# Side-chain choices in a minibinder for a helix-turn-helix protein

The target is a helix-turn-helix DNA-binding domain protein from unclassified Caudoviricetes.

Target sequence: MKEKNVQKSTTPTRSEPTDLTYAVGLRVRALRERAGMTQVELASAVGYKDGTSITFIEQGRNNIKPDVLLLLCTALGTSPNELFGWDEGKK

Starting binder sequence: QGASSGEYEALYKKQKALAEGNPEAMKYYDEFVRIARERGYDEKQIDTDAAFAAGQIAELLNAGSPKGAELLFNWFIDYVDQAVAANQ

This is the structural model for those sequences.
């Protein structure tokens, strides 16, 4: 939403998805399901104790810690460029 | 977290080297450190996460995507804010 003069809900919370974070979450979910992994299994592969962080990532509610992003890409057989949709870096 | 300590350290060193090989990525490294410290991010993780962030940013810069690099940096700074808020 642009800075309009409407009495908005005062500001979206940080937990609301952005277009980028939402797209990343959908791709994480698609890759995880393609690999036959549960959210708990993926969480364990990147060092999380349960699946909650993976769930929030897939829903686009949370961004991903820098080291976890690379670990997650390794576990899913992808790269940050592919996950973010910046293939070949031409965007 | 995550991978075995040897694999994690190898990934860290690779990301640090990628960042150090790109002067613009090192600017993002320094800015990550400054913002994270200012906002109260866990001091024990600042250098490591700055290195991982800057290394991934360097790959985008080297591939000719400065817009992607800026978006990824801002996306990581949003993560810093999320993490700090969760500790309050």

All structures and effects on binding described here are computed predictions, not experimental measurements.

## Candidate 1

With Leu11Met + Phe52Tyr in place, the binder is predicted to bind less well than the starting design, which remains the parent sequence. In helix 1, Met11 reaches target Leu71 as well as Leu70. In helix 3, Tyr52 meets target Pro66, Asp67 and Leu70, just as phenylalanine does. Its hydroxyl may be costly to bury, but the contacts offer no clear explanation.

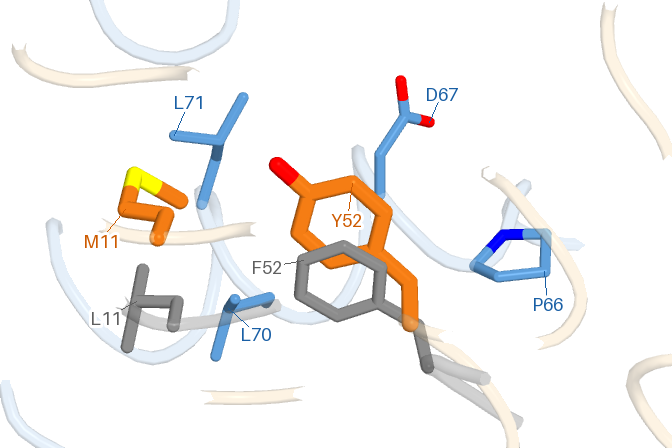
Leu11Met + Phe52Tyr beside target Pro66, Asp67, Leu70 and Leu71, with old side chains gray, new ones orange and target residues blue. Throughout, dashed lines are the polar contacts of just the one model drawn; the description keeps to bonds found in a majority of the models.

## Candidate 2

The modeled complex suggests that Gln1His leaves binding about the same as in the parent sequence. The binder's terminal glutamine has no lasting partner, and histidine only grazes target Ser44. The mutation is not kept.

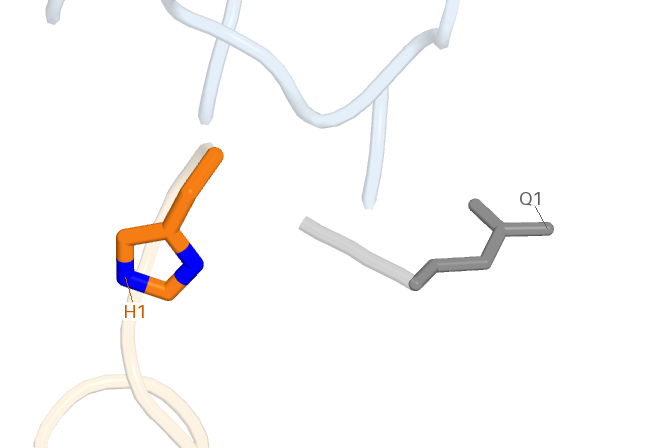
Gln1His, with the old binder superposed on the new pose and no target residue near enough to draw.

## Candidate 3

The Gln56Leu + Ala63Glu change is predicted to be neutral and is set aside. In helix 3, Leu56 gives up glutamine's hydrogen bond to the target Pro66 backbone but adds contact with target Leu69, perhaps an even trade. Binder position 63, previously without a steady partner, merely brushes target Asn81.

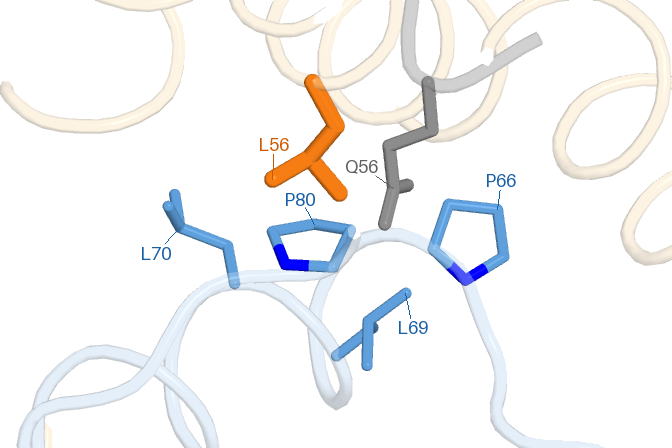
Gln56Leu among target Pro66, Leu69, Leu70 and Pro80.

## Candidate 4

The binder is modified through Gln56Leu + Ala63His, and its computed affinity holds steady. Leu56 again exchanges the hydrogen bond for target Leu69, this time also leaving target Leu70. Like glutamate, His63 hardly reaches target Asn81, suggesting a peripheral position. The parent sequence stands.

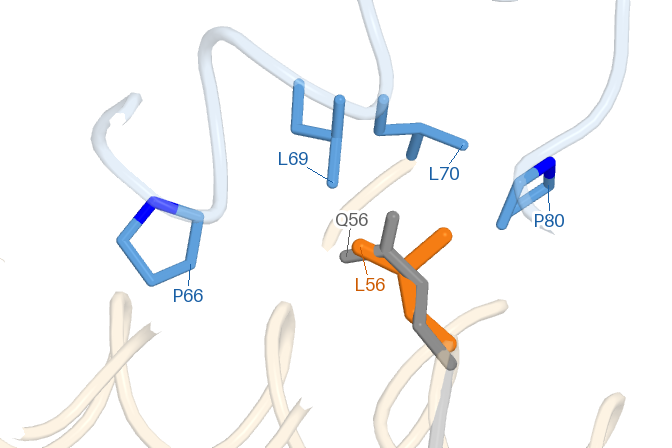
Gln56Leu in this candidate, with target Pro66, Leu69, Leu70 and Pro80.

## Candidate 5

With Asp49Pro + Ala53Gly, the binder is expected to bind more weakly, and both mutations are dropped. Pro49 loses aspartate's salt bridge to target Lys65, and Gly53 lacks the methyl group that rests on target Pro66. Binder Gln45 also loses its hydrogen bond to target Lys65. Proline and glycine both tend to destabilize helices, so either may unsettle helix 3.

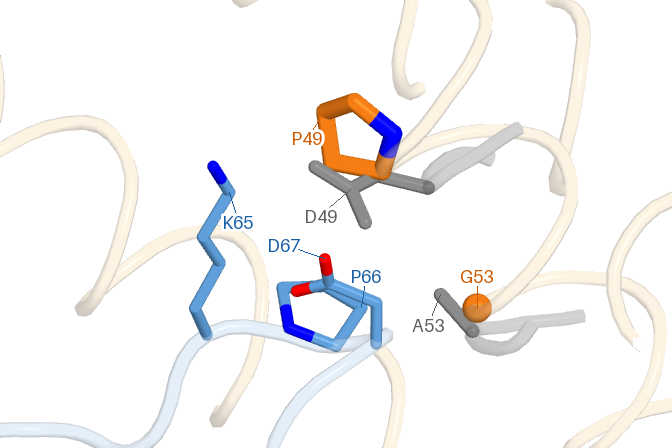
Asp49Pro + Ala53Gly opposite target Lys65, Pro66 and Asp67.

## Candidate 6

Modeling suggests that Phe52Asn + Leu72Phe loosens binding, so the parent sequence stays. Asn52 still meets target Pro66, Asp67 and Leu70, but offers a small polar group in place of a broad nonpolar ring. In helix 4, Phe72 keeps target Phe84 while exchanging Trp86 for Pro80. Poorer hydrophobic burial is a plausible cause, though the mutations' effects cannot be separated.

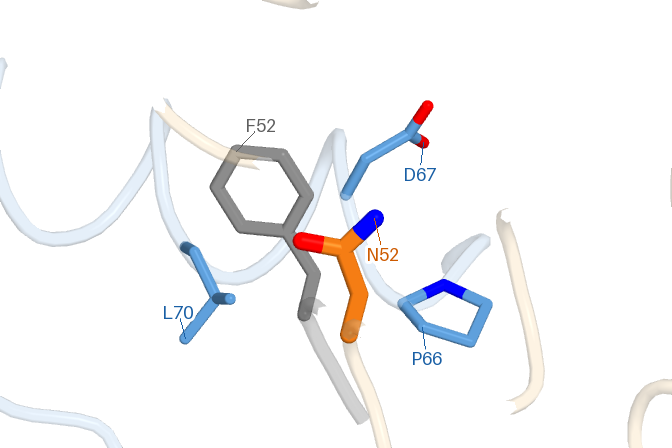
Phe52Asn against target Pro66, Asp67 and Leu70.

## Candidate 7

The Gln45Trp + Phe76Trp change greatly hurts predicted binding and is discarded. In helix 3, Trp45 forfeits glutamine's hydrogen bond to target Lys65 and scarcely touches the surface. In helix 4, Trp76 retains target Pro66 and Leu69 and hydrogen-bonds to the Ile64 backbone. However, binder Phe32 loses target Pro66 and binder Tyr79 loses target Ile64, so the added bulk may disturb neighboring packing.

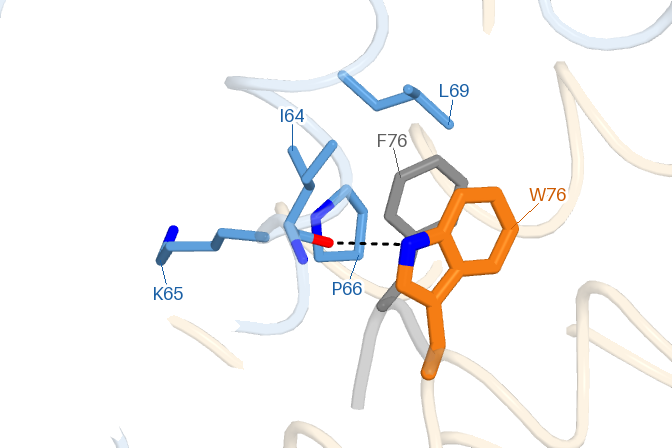
Phe76Trp near target Ile64, Lys65, Pro66 and Leu69.

## Candidate 8

When the binder carries Ala3Leu + Gln82His, its predicted affinity is about unchanged. Near the N-terminus, Leu3 settles against target Leu71, which alanine only skims. In helix 4, His82 trades packing against target Asn62 and Asn63 for Arg14, while still hydrogen-bonding to Asn63. The pose shifts and helix 1 loses contacts, possibly offsetting the gains. Neither mutation is kept.

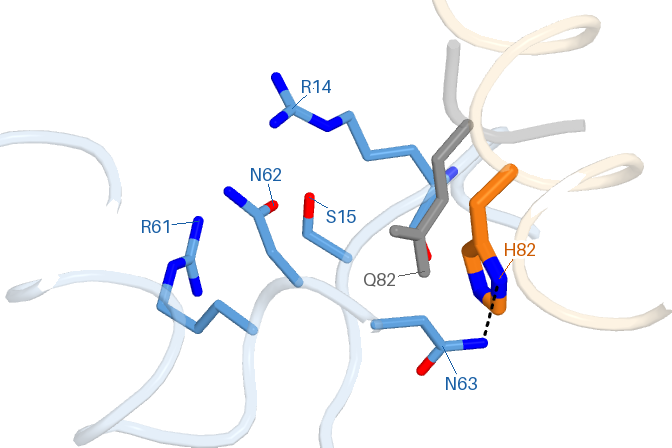
Gln82His near target Arg14, Asn62 and Asn63.

## Candidate 9

With Ser65Arg + Leu71Val in place, the binder is predicted to bind better, and this becomes the parent sequence. The binder's loop residue Ser65 has no stable contact, whereas the longer arginine lightly reaches target Asn81, Trp86 and Lys90. In helix 4, Val71 lies against target Trp86, as leucine does. Binder Gln82 gains a hydrogen bond to target Asn63. These modest differences do not reveal which mutation helps.

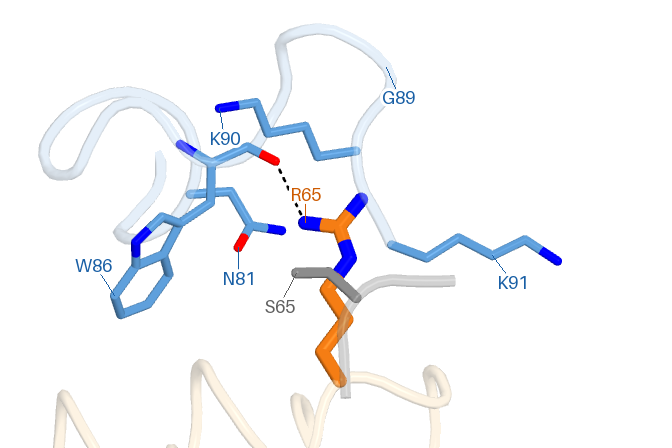
Ser65Arg near target Asn81, Trp86 and Lys90.

## Candidate 10

The modeled complex suggests that Gln1Glu + Trp75Asn does not appreciably change binding. In helix 4, Trp75 contacts target Leu20, Thr21, Asn63, Ile64 and Phe84, of which Asn75 keeps only Phe84. New hydrogen bonds, from the binder's Glu1 backbone to target Ser44 and from binder Gln82 to the target Arg61 backbone, may compensate, but the contacts do not fully explain this tolerance. The parent sequence is retained.

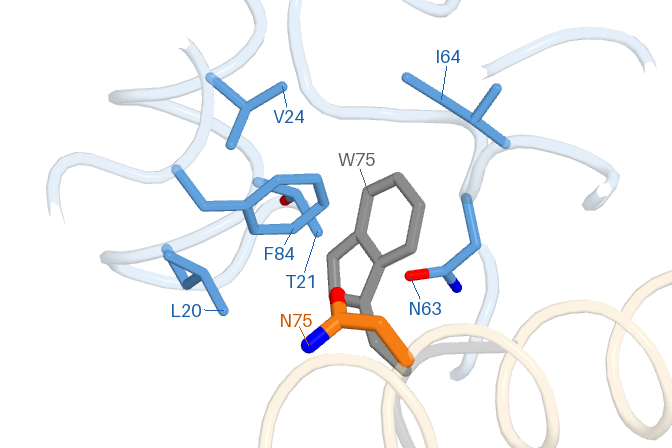
Trp75Asn facing target Leu20, Thr21, Asn63, Ile64 and Phe84.

## Candidate 11

The Leu11Met + Tyr79Asp change hurts computed binding and is not adopted. Met11 sits more closely against target Leu70 and Leu71 than leucine does. In helix 4, Tyr79 spans target Asn63 through Pro66, whereas the short, charged aspartate misses Ile64 and Pro66. Losing this aromatic cover is a plausible cause, although Leu11Met also appears in candidate 1 and may contribute.

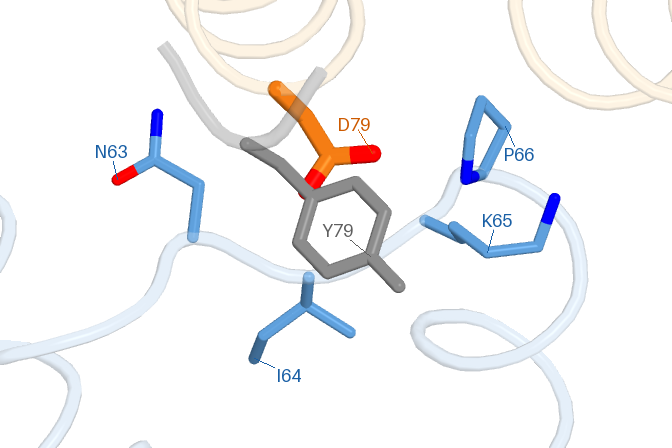
Tyr79Asp along target Asn63, Ile64, Lys65 and Pro66.

## Candidate 12

The binder is modified through Asp49Leu + Trp75Leu, and its predicted affinity falls sharply. The mutations remove the carboxylate paired with target Lys65 and the ring lying against target Leu20, Ile64 and Phe84. The binder cannot be placed reliably, so its new contacts are unknown. Disturbing both regions at once may be more than the interface tolerates, and the parent sequence stays.

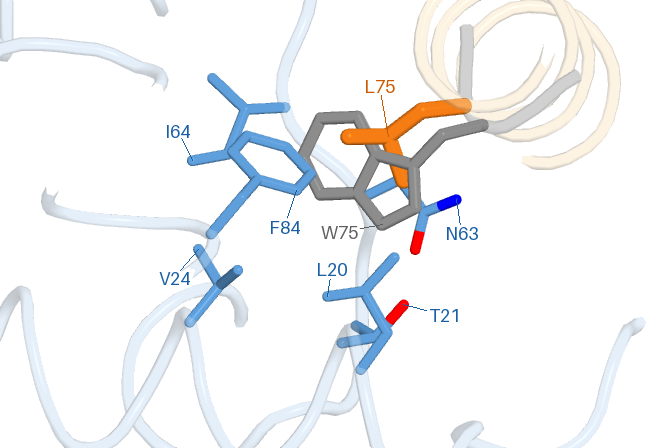
Trp75Leu, with the variant superposed on the earlier pose, near target Leu20, Thr21, Ile64 and Phe84.

## Candidate 13

With Gln1Arg + Leu72Thr, the binder is expected to bind about as well as before. Arg1 loses only a glancing contact with target Gly47. Thr72 preserves leucine's contact with target Phe84, suggesting that a smaller side chain can suffice. Neither mutation is carried forward.

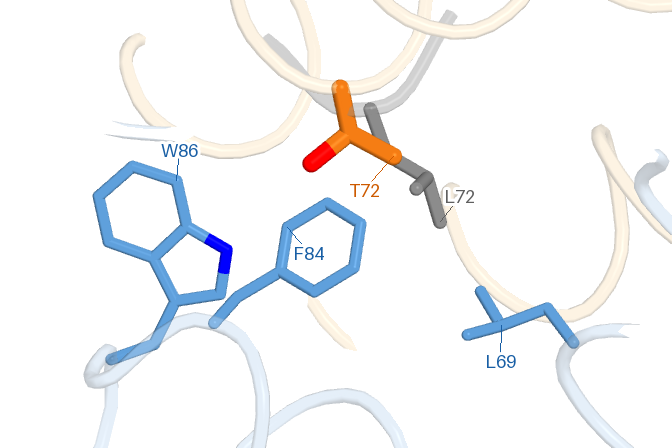
Leu72Thr beside target Leu69, Phe84 and Trp86.

## Candidate 14

Modeling suggests that Phe76Glu + Gln82Lys weakens binding, and the pair is dropped. Glu76 keeps target Pro66 but loses Leu69, while binder Tyr79 slips off target Pro66. Lys82 leaves target Asn62 for Ser15, retaining a hydrogen bond to Asn63. Placing a carboxylate against a nonpolar patch is probably costly, though Lys82 may share responsibility.

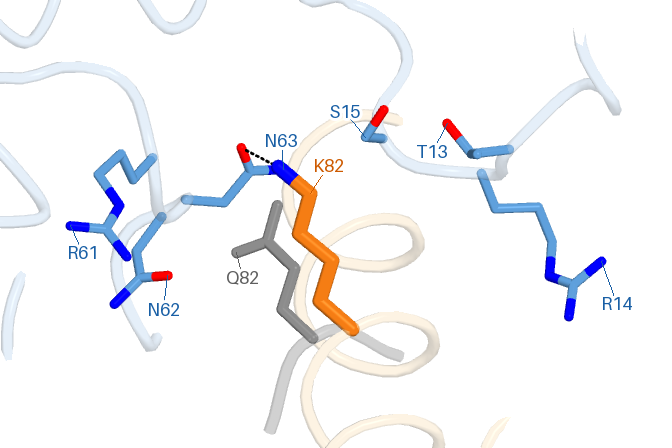
Gln82Lys near target Ser15, Asn62 and Asn63.

## Candidate 15

The Gln1Asn + Leu72Gly change is predicted to hurt binding and is rejected. Asn1 only skims target Ala45 and Gly47, while Gly72 nearly loses contact with target Phe84. Because other substitutions at binder position 1 are tolerated, glycine is the likelier cause. Unlike threonine, it has no side chain to pack, and it may make helix 4 too flexible.

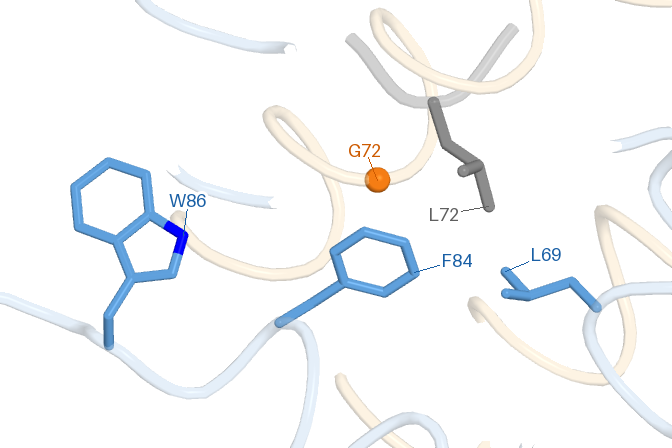
Leu72Gly beside target Leu69, Phe84 and Trp86.

## Candidate 16

When the binder carries Trp75Tyr, its predicted affinity rises, and the mutation joins the parent sequence. Tyrosine preserves tryptophan's packing against target Leu20, Asn63, Ile64 and Phe84, along with the backbone hydrogen bond to Asn63. A hydrogen bond to the target Ile64 backbone replaces the one to Thr21. Since asparagine is tolerated here, the gain probably reflects the fit of the ring and its hydroxyl more than size alone.

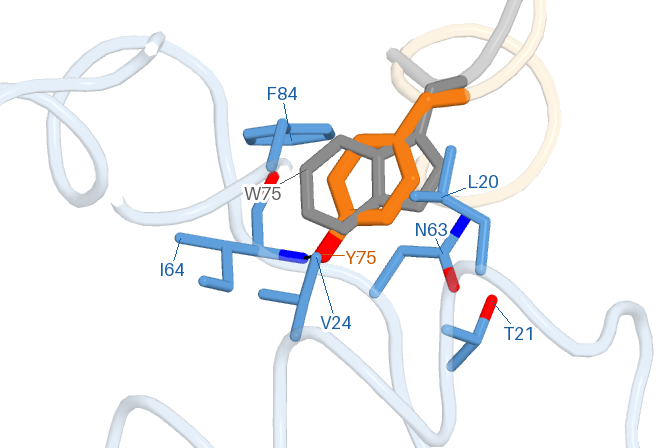
Trp75Tyr facing target Leu20, Thr21, Asn63, Ile64 and Phe84.

## Candidate 17

With Tyr8Glu + Phe52Lys in place, the binder is predicted to bind less well. In helix 1, Tyr8 hydrogen-bonds to target Asp67 and rests on target Leu71, but Glu8 holds neither, perhaps repelled by the aspartate. Lys52 forms a salt bridge with target Asp67 while abandoning Pro66. The new charge pair apparently cannot repay the lost aromatic contacts, and the parent sequence stands.

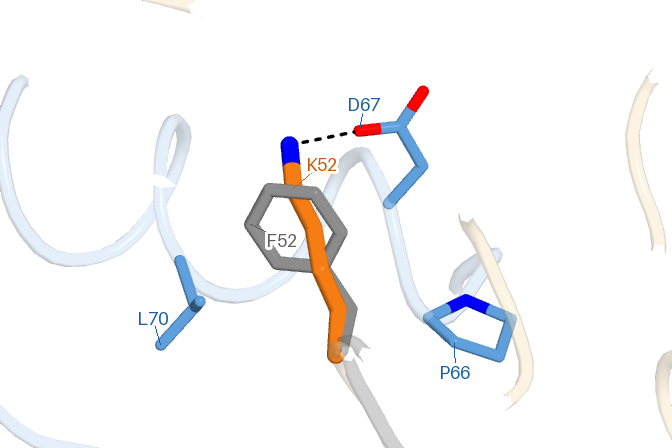
Phe52Lys near target Pro66, Asp67 and Leu70, with the old binder superposed on the new pose.

## Candidate 18

The modeled complex suggests that Gln45Glu + Gly68Gln tightens binding, and both mutations enter the parent sequence. Glu45 turns a hydrogen bond with target Lys65 into a salt bridge, alongside that of binder Asp49. In helix 4, Gln68 lies against target Trp86, which glycine hardly reaches. Charge pairing, fuller packing or both could account for the gain.

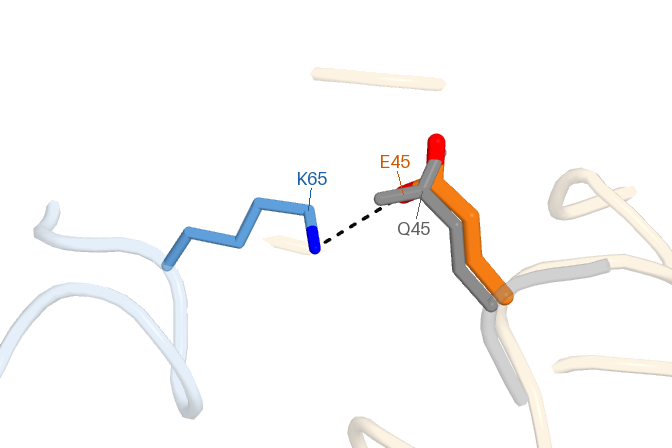
Gln45Glu opposite target Lys65.

## Candidate 19

The Asp49Gln + Arg65Gln change is neutral for predicted binding and is not kept. Gln49 loses the salt bridge to target Lys65, but replaces a like-charge approach to target Asp67 with hydrogen bonds, plausibly a balanced exchange. At binder position 65, glutamine hydrogen-bonds to target Asn81, whereas arginine in the current parent sequence bonds to the target Trp86 backbone.

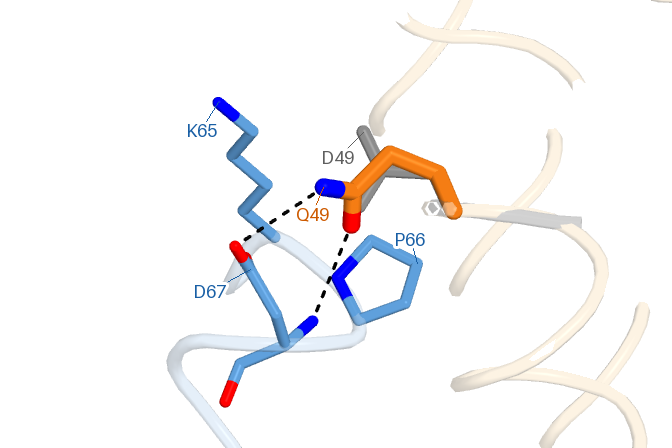
Asp49Gln beside target Lys65, Pro66 and Asp67.

## The resulting design

Candidate 18 is the best overall. It carries Gln45Glu + Ser65Arg + Gly68Gln + Leu71Val + Trp75Tyr and is predicted to bind far better than the starting design.

Final binder sequence: QGASSGEYEALYKKQKALAEGNPEAMKYYDEFVRIARERGYDEKEIDTDAAFAAGQIAELLNAGRPKQAEVLFNYFIDYVDQAVAANQ

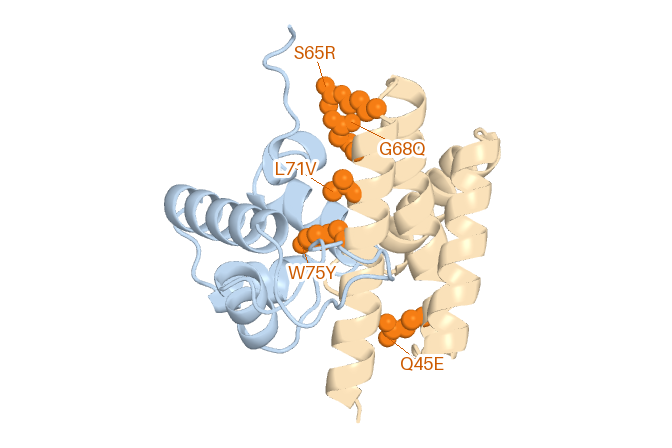
The final complex, with the target pale blue, the binder pale orange and side chains that differ from the start as orange spheres.

## What this target wants from a binder

The predictions favor nonpolar cover around target Pro66, Leu69 and Leu70, supplied by binder Phe32, Phe52, Ala53, Phe76 and Tyr79. Binder Tyr8 extends this surface to target Asp67 and Leu71. At binder position 75, tyrosine is preferred, combining packing against target Leu20 and Phe84 with a hydrogen bond to the target backbone.

Around this core, the favored design sets Glu45 and Asp49 against target Lys65, although glutamine appears acceptable at 49. It surrounds target Trp86 with binder Arg65, Gln68 and Val71, whose individual contributions are unresolved. Binder position 72 appears to need a side chain that reaches target Phe84, as leucine and threonine do, while positions 1, 3, 56 and 63 seem permissive.

The predictions disfavor candidates that put proline or glycine into the contact helices, charged or small polar residues at binder positions 8, 52, 76 and 79, tryptophan at both 45 and 76, or leucine at both 49 and 75. Each of these cautions comes from paired mutations and applies most firmly to the combinations modeled.